# Designing a minibinder against regX3

The binder covers a largely helical surface of the sensory transduction protein regX3 from Lachnospiraceae bacterium. A methionine and a threonine lie near the middle of this surface, with lysines, arginines and glutamates around them. The binder is a 76-residue minibinder with three helices.

Target sequence, possibly one domain of the protein: MELISRVKALLRRTKDMVETPVLTSGSIEVDTEKRIVTVNGAVCELTFKEFELLKMLLINQGIVLSRNKIMDQVWGFDYEGESRTVDMHIKTLRQKLGEGGGAIKTVRNVGYVMGR

Starting binder: SPIVRMVEEVTDALYDEVAYNDGLPYKEIIKKIKEIIAFIEEALKYLSGENAKEVRKKLKDWKRHLAHFKEELANQ

Structure prediction before any mutation:
Amino acid sequence: MELISRVKALLRRTKDMVETPVLTSGSIEVDTEKRIVTVNGAVCELTFKEFELLKMLLINQGIVLSRNKIMDQVWGFDYEGESRTVDMHIKTLRQKLGEGGGAIKTVRNVGYVMGR
Amino acid sequence: SPIVRMVEEVTDALYDEVAYNDGLPYKEIIKKIKEIIAFIEEALKYLSGENAKEVRKKLKDWKRHLAHFKEELANQ
């Protein structure tokens, strides 16, 4: 009984330091294992790239991510497309998130940040 | 190249007319992208060699953006 409780406490601390399967910002909730996105509890259908873009923004909440960094991580460093590809996907992602899309802030001439 | 840079500057200026309007319907974004493509296609009539090759790459990118919004509009 006591040993199991100590093991659980240790595992909880380790899990908190590594990762969580669910990411949130305000009304947006993303289950990364099931790849389910909800906004105020309503399911939000995203393309594969829109989902990966949202996931990256949530993992880096509060950090301004450059368009080039987003391109490298979501599309890959060997992707030959133009950096406006990021801008085009942000535009459709924001619209699909509805009221939740306001959490994604544009940093003009730099990139994007997920607000709290 | 100055000509490639000029094409890029004009296309950026055209898109900036709608870039920061978050409420704009997709059909208006599509209309703007078609205007950009038409400009690039007209510019290509006066280009050759490496300049034309570079501008064709930009045309391909804008056509991909057009397809992106057309597909999203069809899914609304």

All structures here are computed, and every statement about binding is a prediction from a modelled interface, not a measurement. Each variant makes one mutation in the current lead, the best binder so far, and is compared with it.

## Charged side chains on helices 1 and 3

What does D12N do in helix 1?

Prediction: Modelled binding is essentially unchanged, and the starting design stays the lead. Binder Asp12 forms a salt bridge with target Arg84. Neutral Asn12 hydrogen-bonds to the same arginine, apparently an adequate substitute.

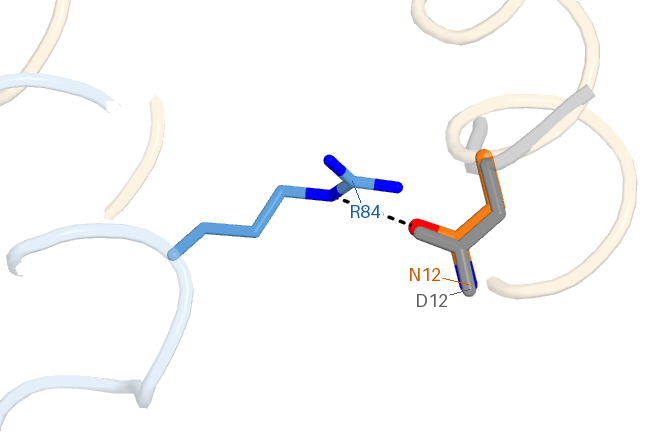
D12N, with the old side chain in gray, the new one in orange and target Arg84 in blue. Here and below, any dashes link polar atoms that lie close in one sampled model; the text goes by what most predictions agree on, which may be fewer bonds.

How does R64W in helix 3 fare?

Prediction: Predicted affinity decreases. Binder Arg64 only grazes target Tyr79 and Gly81, and the tryptophan variant cannot be placed reliably on the target. A rigid, bulky ring may suit this loop less well than a flexible, charged chain.

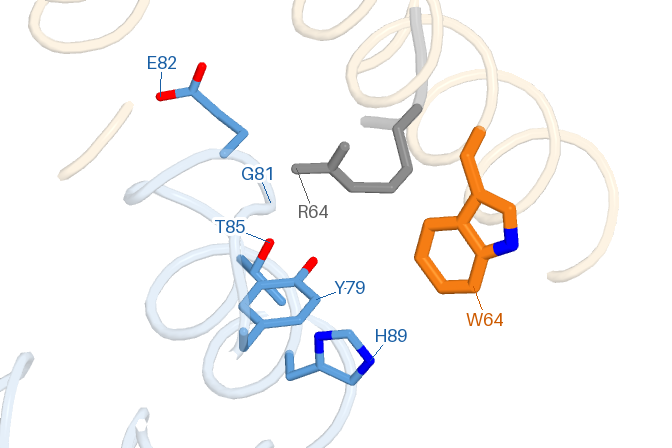
R64W beside target Tyr79, Gly81 and Glu82.

What follows from E72R, farther along helix 3?

Prediction: Predicted binding is reduced. Binder Glu72 rests against target Thr92 and pairs with Lys96, though it also lies near the target's negative Glu50. With arginine, the binding mode becomes uncertain. Losing the attraction to Lys96 probably outweighs any relief from Glu50.

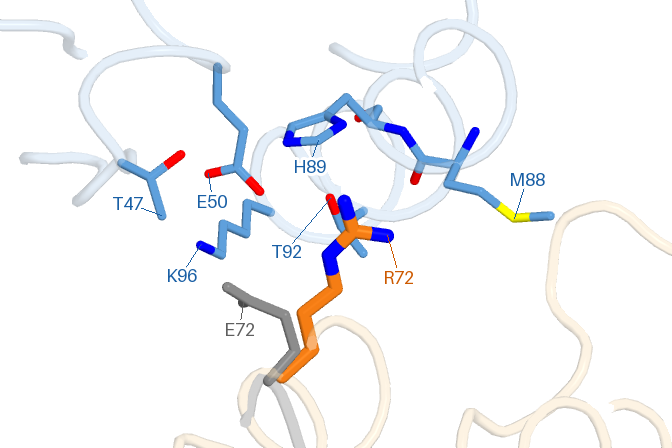
E72R overlaid on the earlier pose, near target Glu50, Thr92 and Lys96.

## Around target Met88 and Lys91

What happens with N21L, in the loop after helix 1?

Prediction: Computed affinity decreases sharply. Binder Asn21 makes only glancing contact with target Lys91, yet the leucine variant has no dependable bound arrangement. The contacts do not explain this; asparagine may help shape the loop.

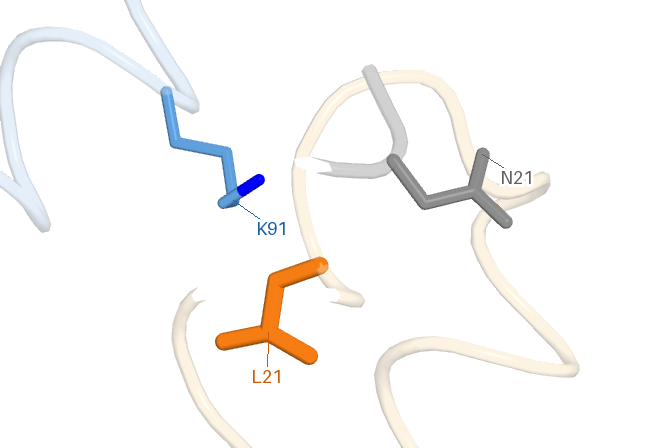
N21L superimposed on the earlier pose, beside target Lys91.

How does the design respond to F69G in helix 3?

Prediction: Modelled binding is greatly reduced. Binder Phe69 lies against target Met88, Lys91 and Thr92. Glycine removes the whole side chain, probably leaving a hole in the middle of the interface, and the binder's placement becomes unclear.

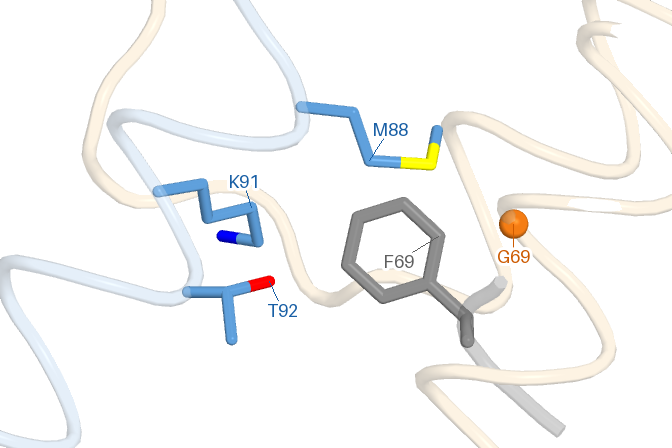
F69G facing target Met88, Lys91 and Thr92.

What is the effect of Y15K in helix 1?

Prediction: There is a large decrease in expected affinity. The ring of binder Tyr15 covers target Met88, whereas the lysine variant yields no trustworthy complex. A charged, flexible chain is likely a poor partner for nonpolar methionine.

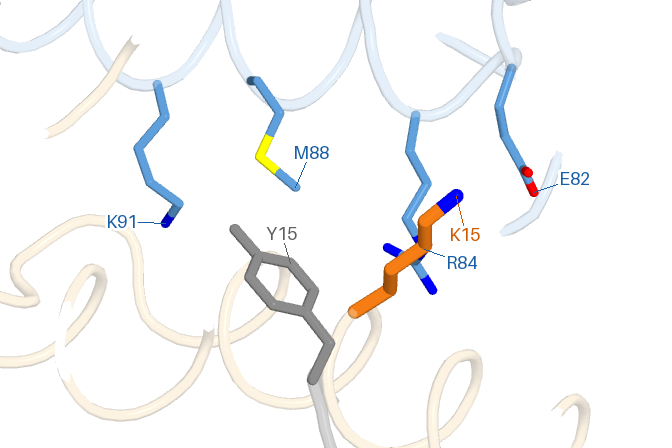
Y15K overlaid on the earlier pose, with target Glu82, Arg84, Met88 and Lys91.

## The ends of helices 1 and 3

What does Y20E do at the end of helix 1?

Prediction: Predicted binding is greatly improved, and this variant becomes the current lead. Binder Tyr20 leans on target Thr106 and Arg108. Glu20 still lies against Arg108 and adds a salt bridge to it, so charge pairing plausibly drives the gain.

Other contacts shift too. Binder Tyr15 now touches and hydrogen-bonds to target Glu82, and binder Val18 meets target Met88. The binder loses Ala19's backbone hydrogen bond to target Lys91, Asp22's salt bridge to target Arg94 and Trp62's contact with target Arg84.

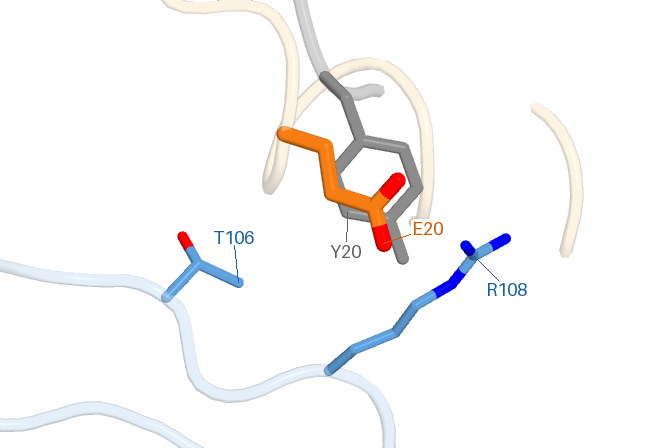
Y20E beside target Thr106 and Arg108.

How does E72Y fare in this lead?

Prediction: Modelled affinity decreases. Binder Tyr72 lies along target Thr92, Gln95 and Lys96, but cannot keep glutamate's salt bridge, and the added packing seems not to compensate. Binder Tyr26 gains a hydrogen bond to the backbone of target Lys91, while binder Asp12 and Ala19 lose their links to target Arg84 and Arg94, respectively.

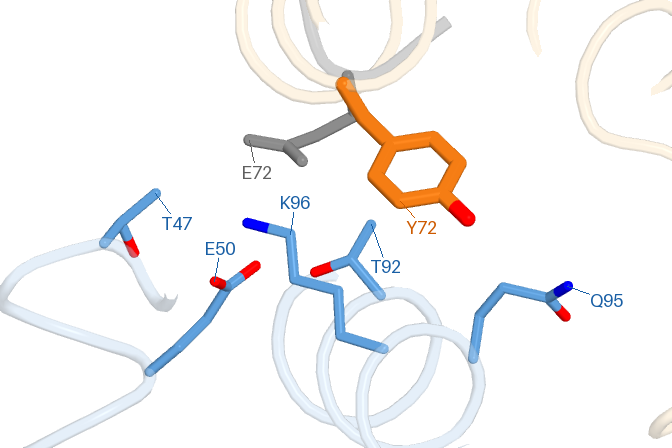
E72Y among target Glu50, Thr92, Gln95 and Lys96.

What comes of N21W, just past helix 1?

Prediction: Expected binding is strongly reduced. Binder Asn21 scarcely reaches target Lys91, and tryptophan leaves the complex poorly defined. Since leucine behaves similarly, the loop may need a small polar residue or the backbone shapes that asparagine allows.

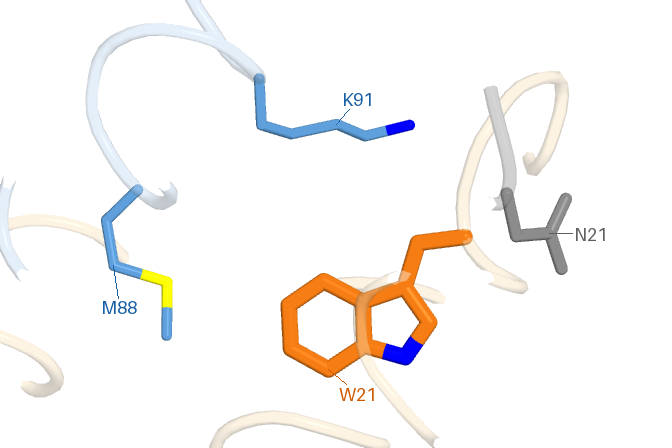
N21W laid over the earlier pose, near target Met88 and Lys91.

What does E72L change?

Prediction: Computed affinity decreases steeply. Binder Leu72 keeps the contact with target Thr92 but has no charge to pair with Lys96, again suggesting that the salt bridge matters. Binder Tyr26 also loses its packing against target Lys91, and binder His68 no longer touches target Met88 or hydrogen-bonds to its backbone.

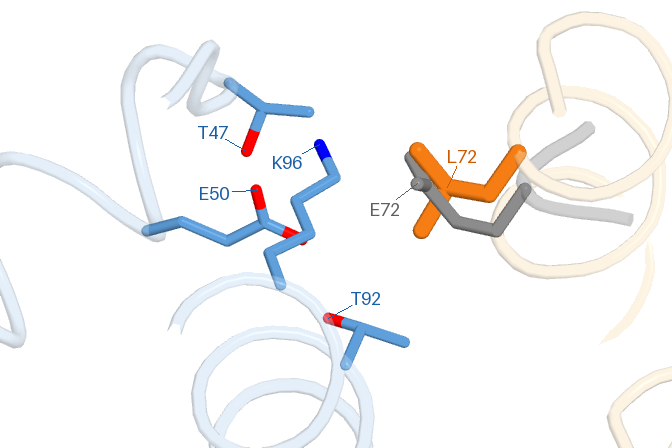
E72L with target Glu50, Thr92 and Lys96.

How does A19D in helix 1 turn out?

Prediction: Predicted binding is much reduced. Binder Ala19 sits against target Asp87 and makes backbone hydrogen bonds to target Arg94 and Thr106. Asp19 trades those bonds for salt bridges to target Arg67 and Arg84 and a hydrogen bond to target Tyr112. It also presses a negative charge against Asp87. That repulsion and the lost backbone bonds probably outweigh the new attractions.

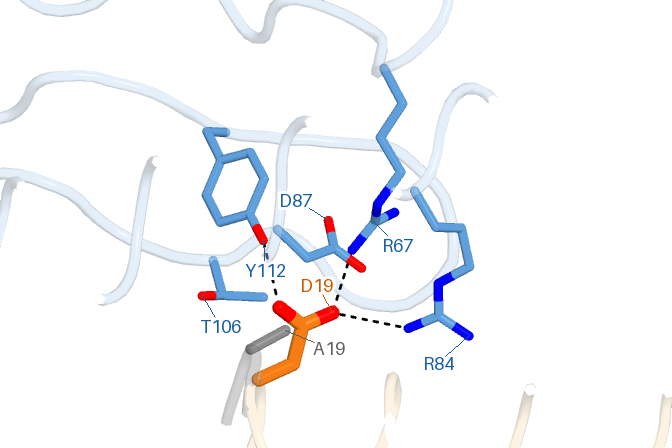
A19D among target Arg67, Arg84, Asp87, Thr106 and Tyr112.

## Helix 2 and the target's Glu82–Arg84 stretch

What happens with E42V in helix 2?

Prediction: Predicted affinity increases, so the current lead now carries both Y20E and E42V. Neither glutamate nor valine at this binder position makes lasting contact with the target. The contacts leave the gain unexplained, though an effect on the binder's own fold is possible.

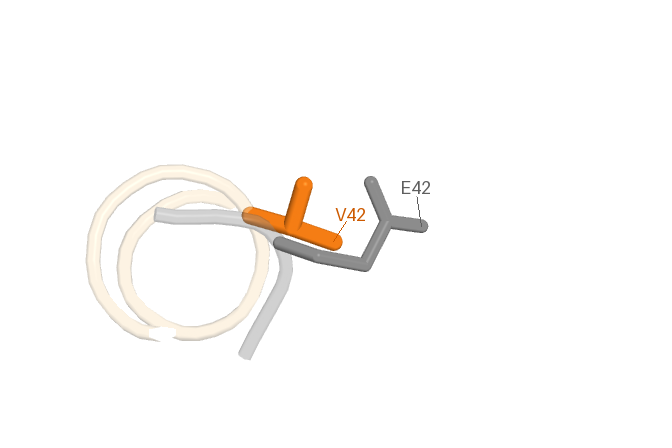
E42V, with no target residue near enough to be drawn.

What is the effect of K58T in helix 3?

Prediction: Computed binding is about the same, and the lead keeps Lys58. This lysine forms a salt bridge with target Glu82, whereas the shorter threonine has no consistent partner. The pair seems to add little, as is common for salt bridges exposed to water.

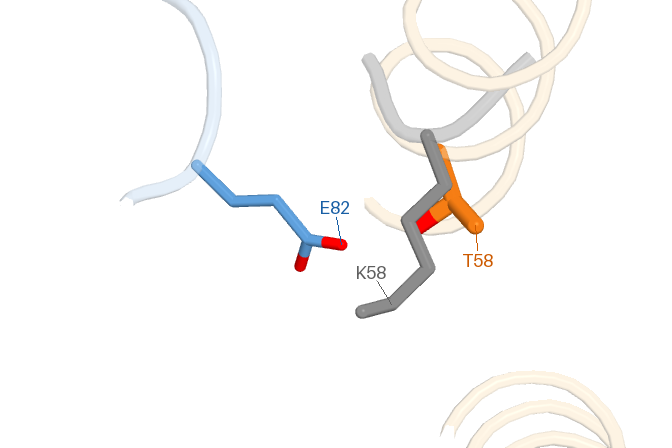
K58T near target Glu82.

How does the lead respond to D12A?

Prediction: Expected affinity holds roughly steady, and the mutation is not kept. Binder Ala12 merely brushes target Arg84, giving up aspartate's salt bridge. Binder Asp16 also pairs with Arg84 in the lead, which may make Asp12 dispensable.

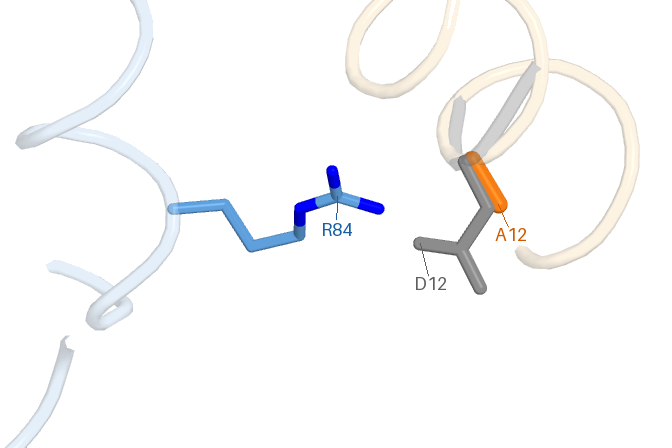
D12A beside target Arg84.

What does D12N do alongside Y20E and E42V?

Prediction: Modelled binding is again essentially unchanged, so the lead stands. This time binder Asn12 replaces the salt bridge with only a faint touch on target Arg84. Even a hydrogen bond appears unnecessary here.

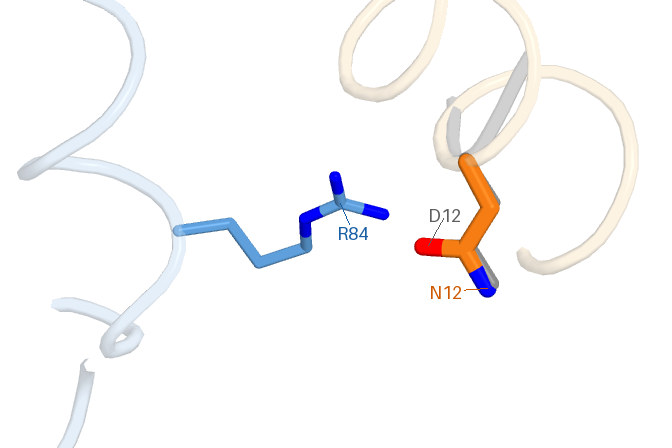
D12N next to target Arg84.

## Around target Thr92

What follows from Y26D in helix 2?

Prediction: Predicted affinity decreases greatly. Binder Tyr26 spreads across target Lys91, Thr92 and Gln95, and with aspartate no clear binding mode emerges. A short acid probably cannot replace the ring's broad surface, even with a lysine nearby.

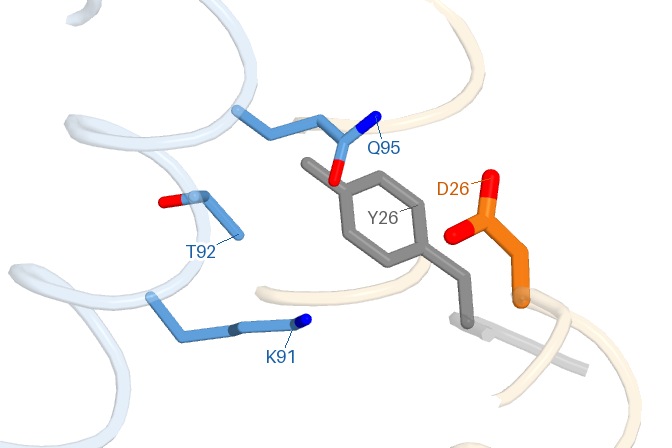
Y26D overlaid on the earlier pose, with target Lys91, Thr92 and Gln95.

How does E72Y fare with E42V also present?

Prediction: Computed binding is reduced. Binder Tyr72 touches target Thr92 and Lys96 but forfeits the salt bridge. Binder Ala19 gains contact with target Asp87, and binder Tyr26 a hydrogen bond to the backbone of target Lys91, apparently too little to offset the loss.

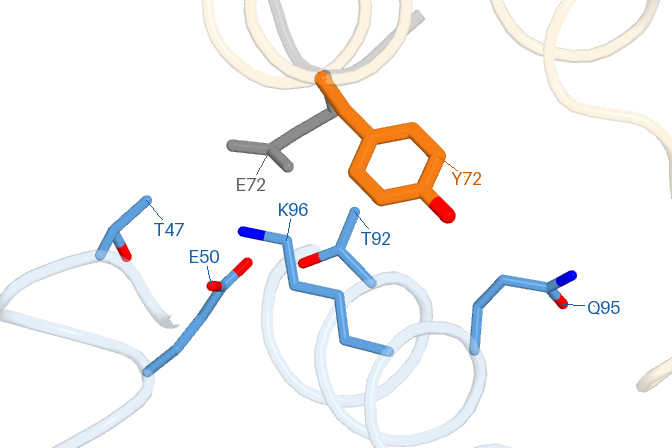
E72Y near target Glu50, Thr92, Gln95 and Lys96.

## The whole interface

The best design carries Y20E and E42V, and its predicted binding is greatly improved over the start, with a confidently modelled interface.

Final binder: SPIVRMVEEVTDALYDEVAENDGLPYKEIIKKIKEIIAFIEVALKYLSGENAKEVRKKLKDWKRHLAHFKEELANQ

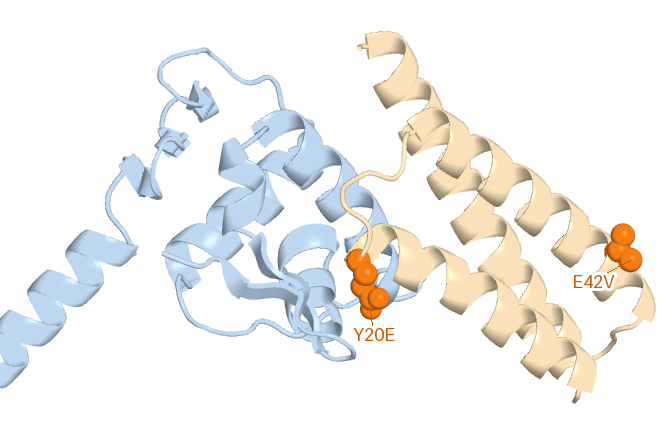
The final complex, with the target in pale blue, the binder in pale orange and the Y20E and E42V side chains as orange spheres.

The predictions favor aromatic side chains at binder positions 15, 26 and 69, covering target Met88, Lys91 and Thr92. On either side they favor acids: binder Glu20 for target Arg108, and binder Glu72 for target Lys96. The salt bridges of binder Asp12 and Lys58 each appear optional. The models also prefer a small Ala19, a polar Asn21 and, for unclear reasons, Val42 in the binder.

The changes to avoid, by these predictions, are stripping away the central rings, replacing the acid at binder position 72, putting a bulky hydrophobic residue at position 21, and setting a negative charge at position 19 against target Asp87.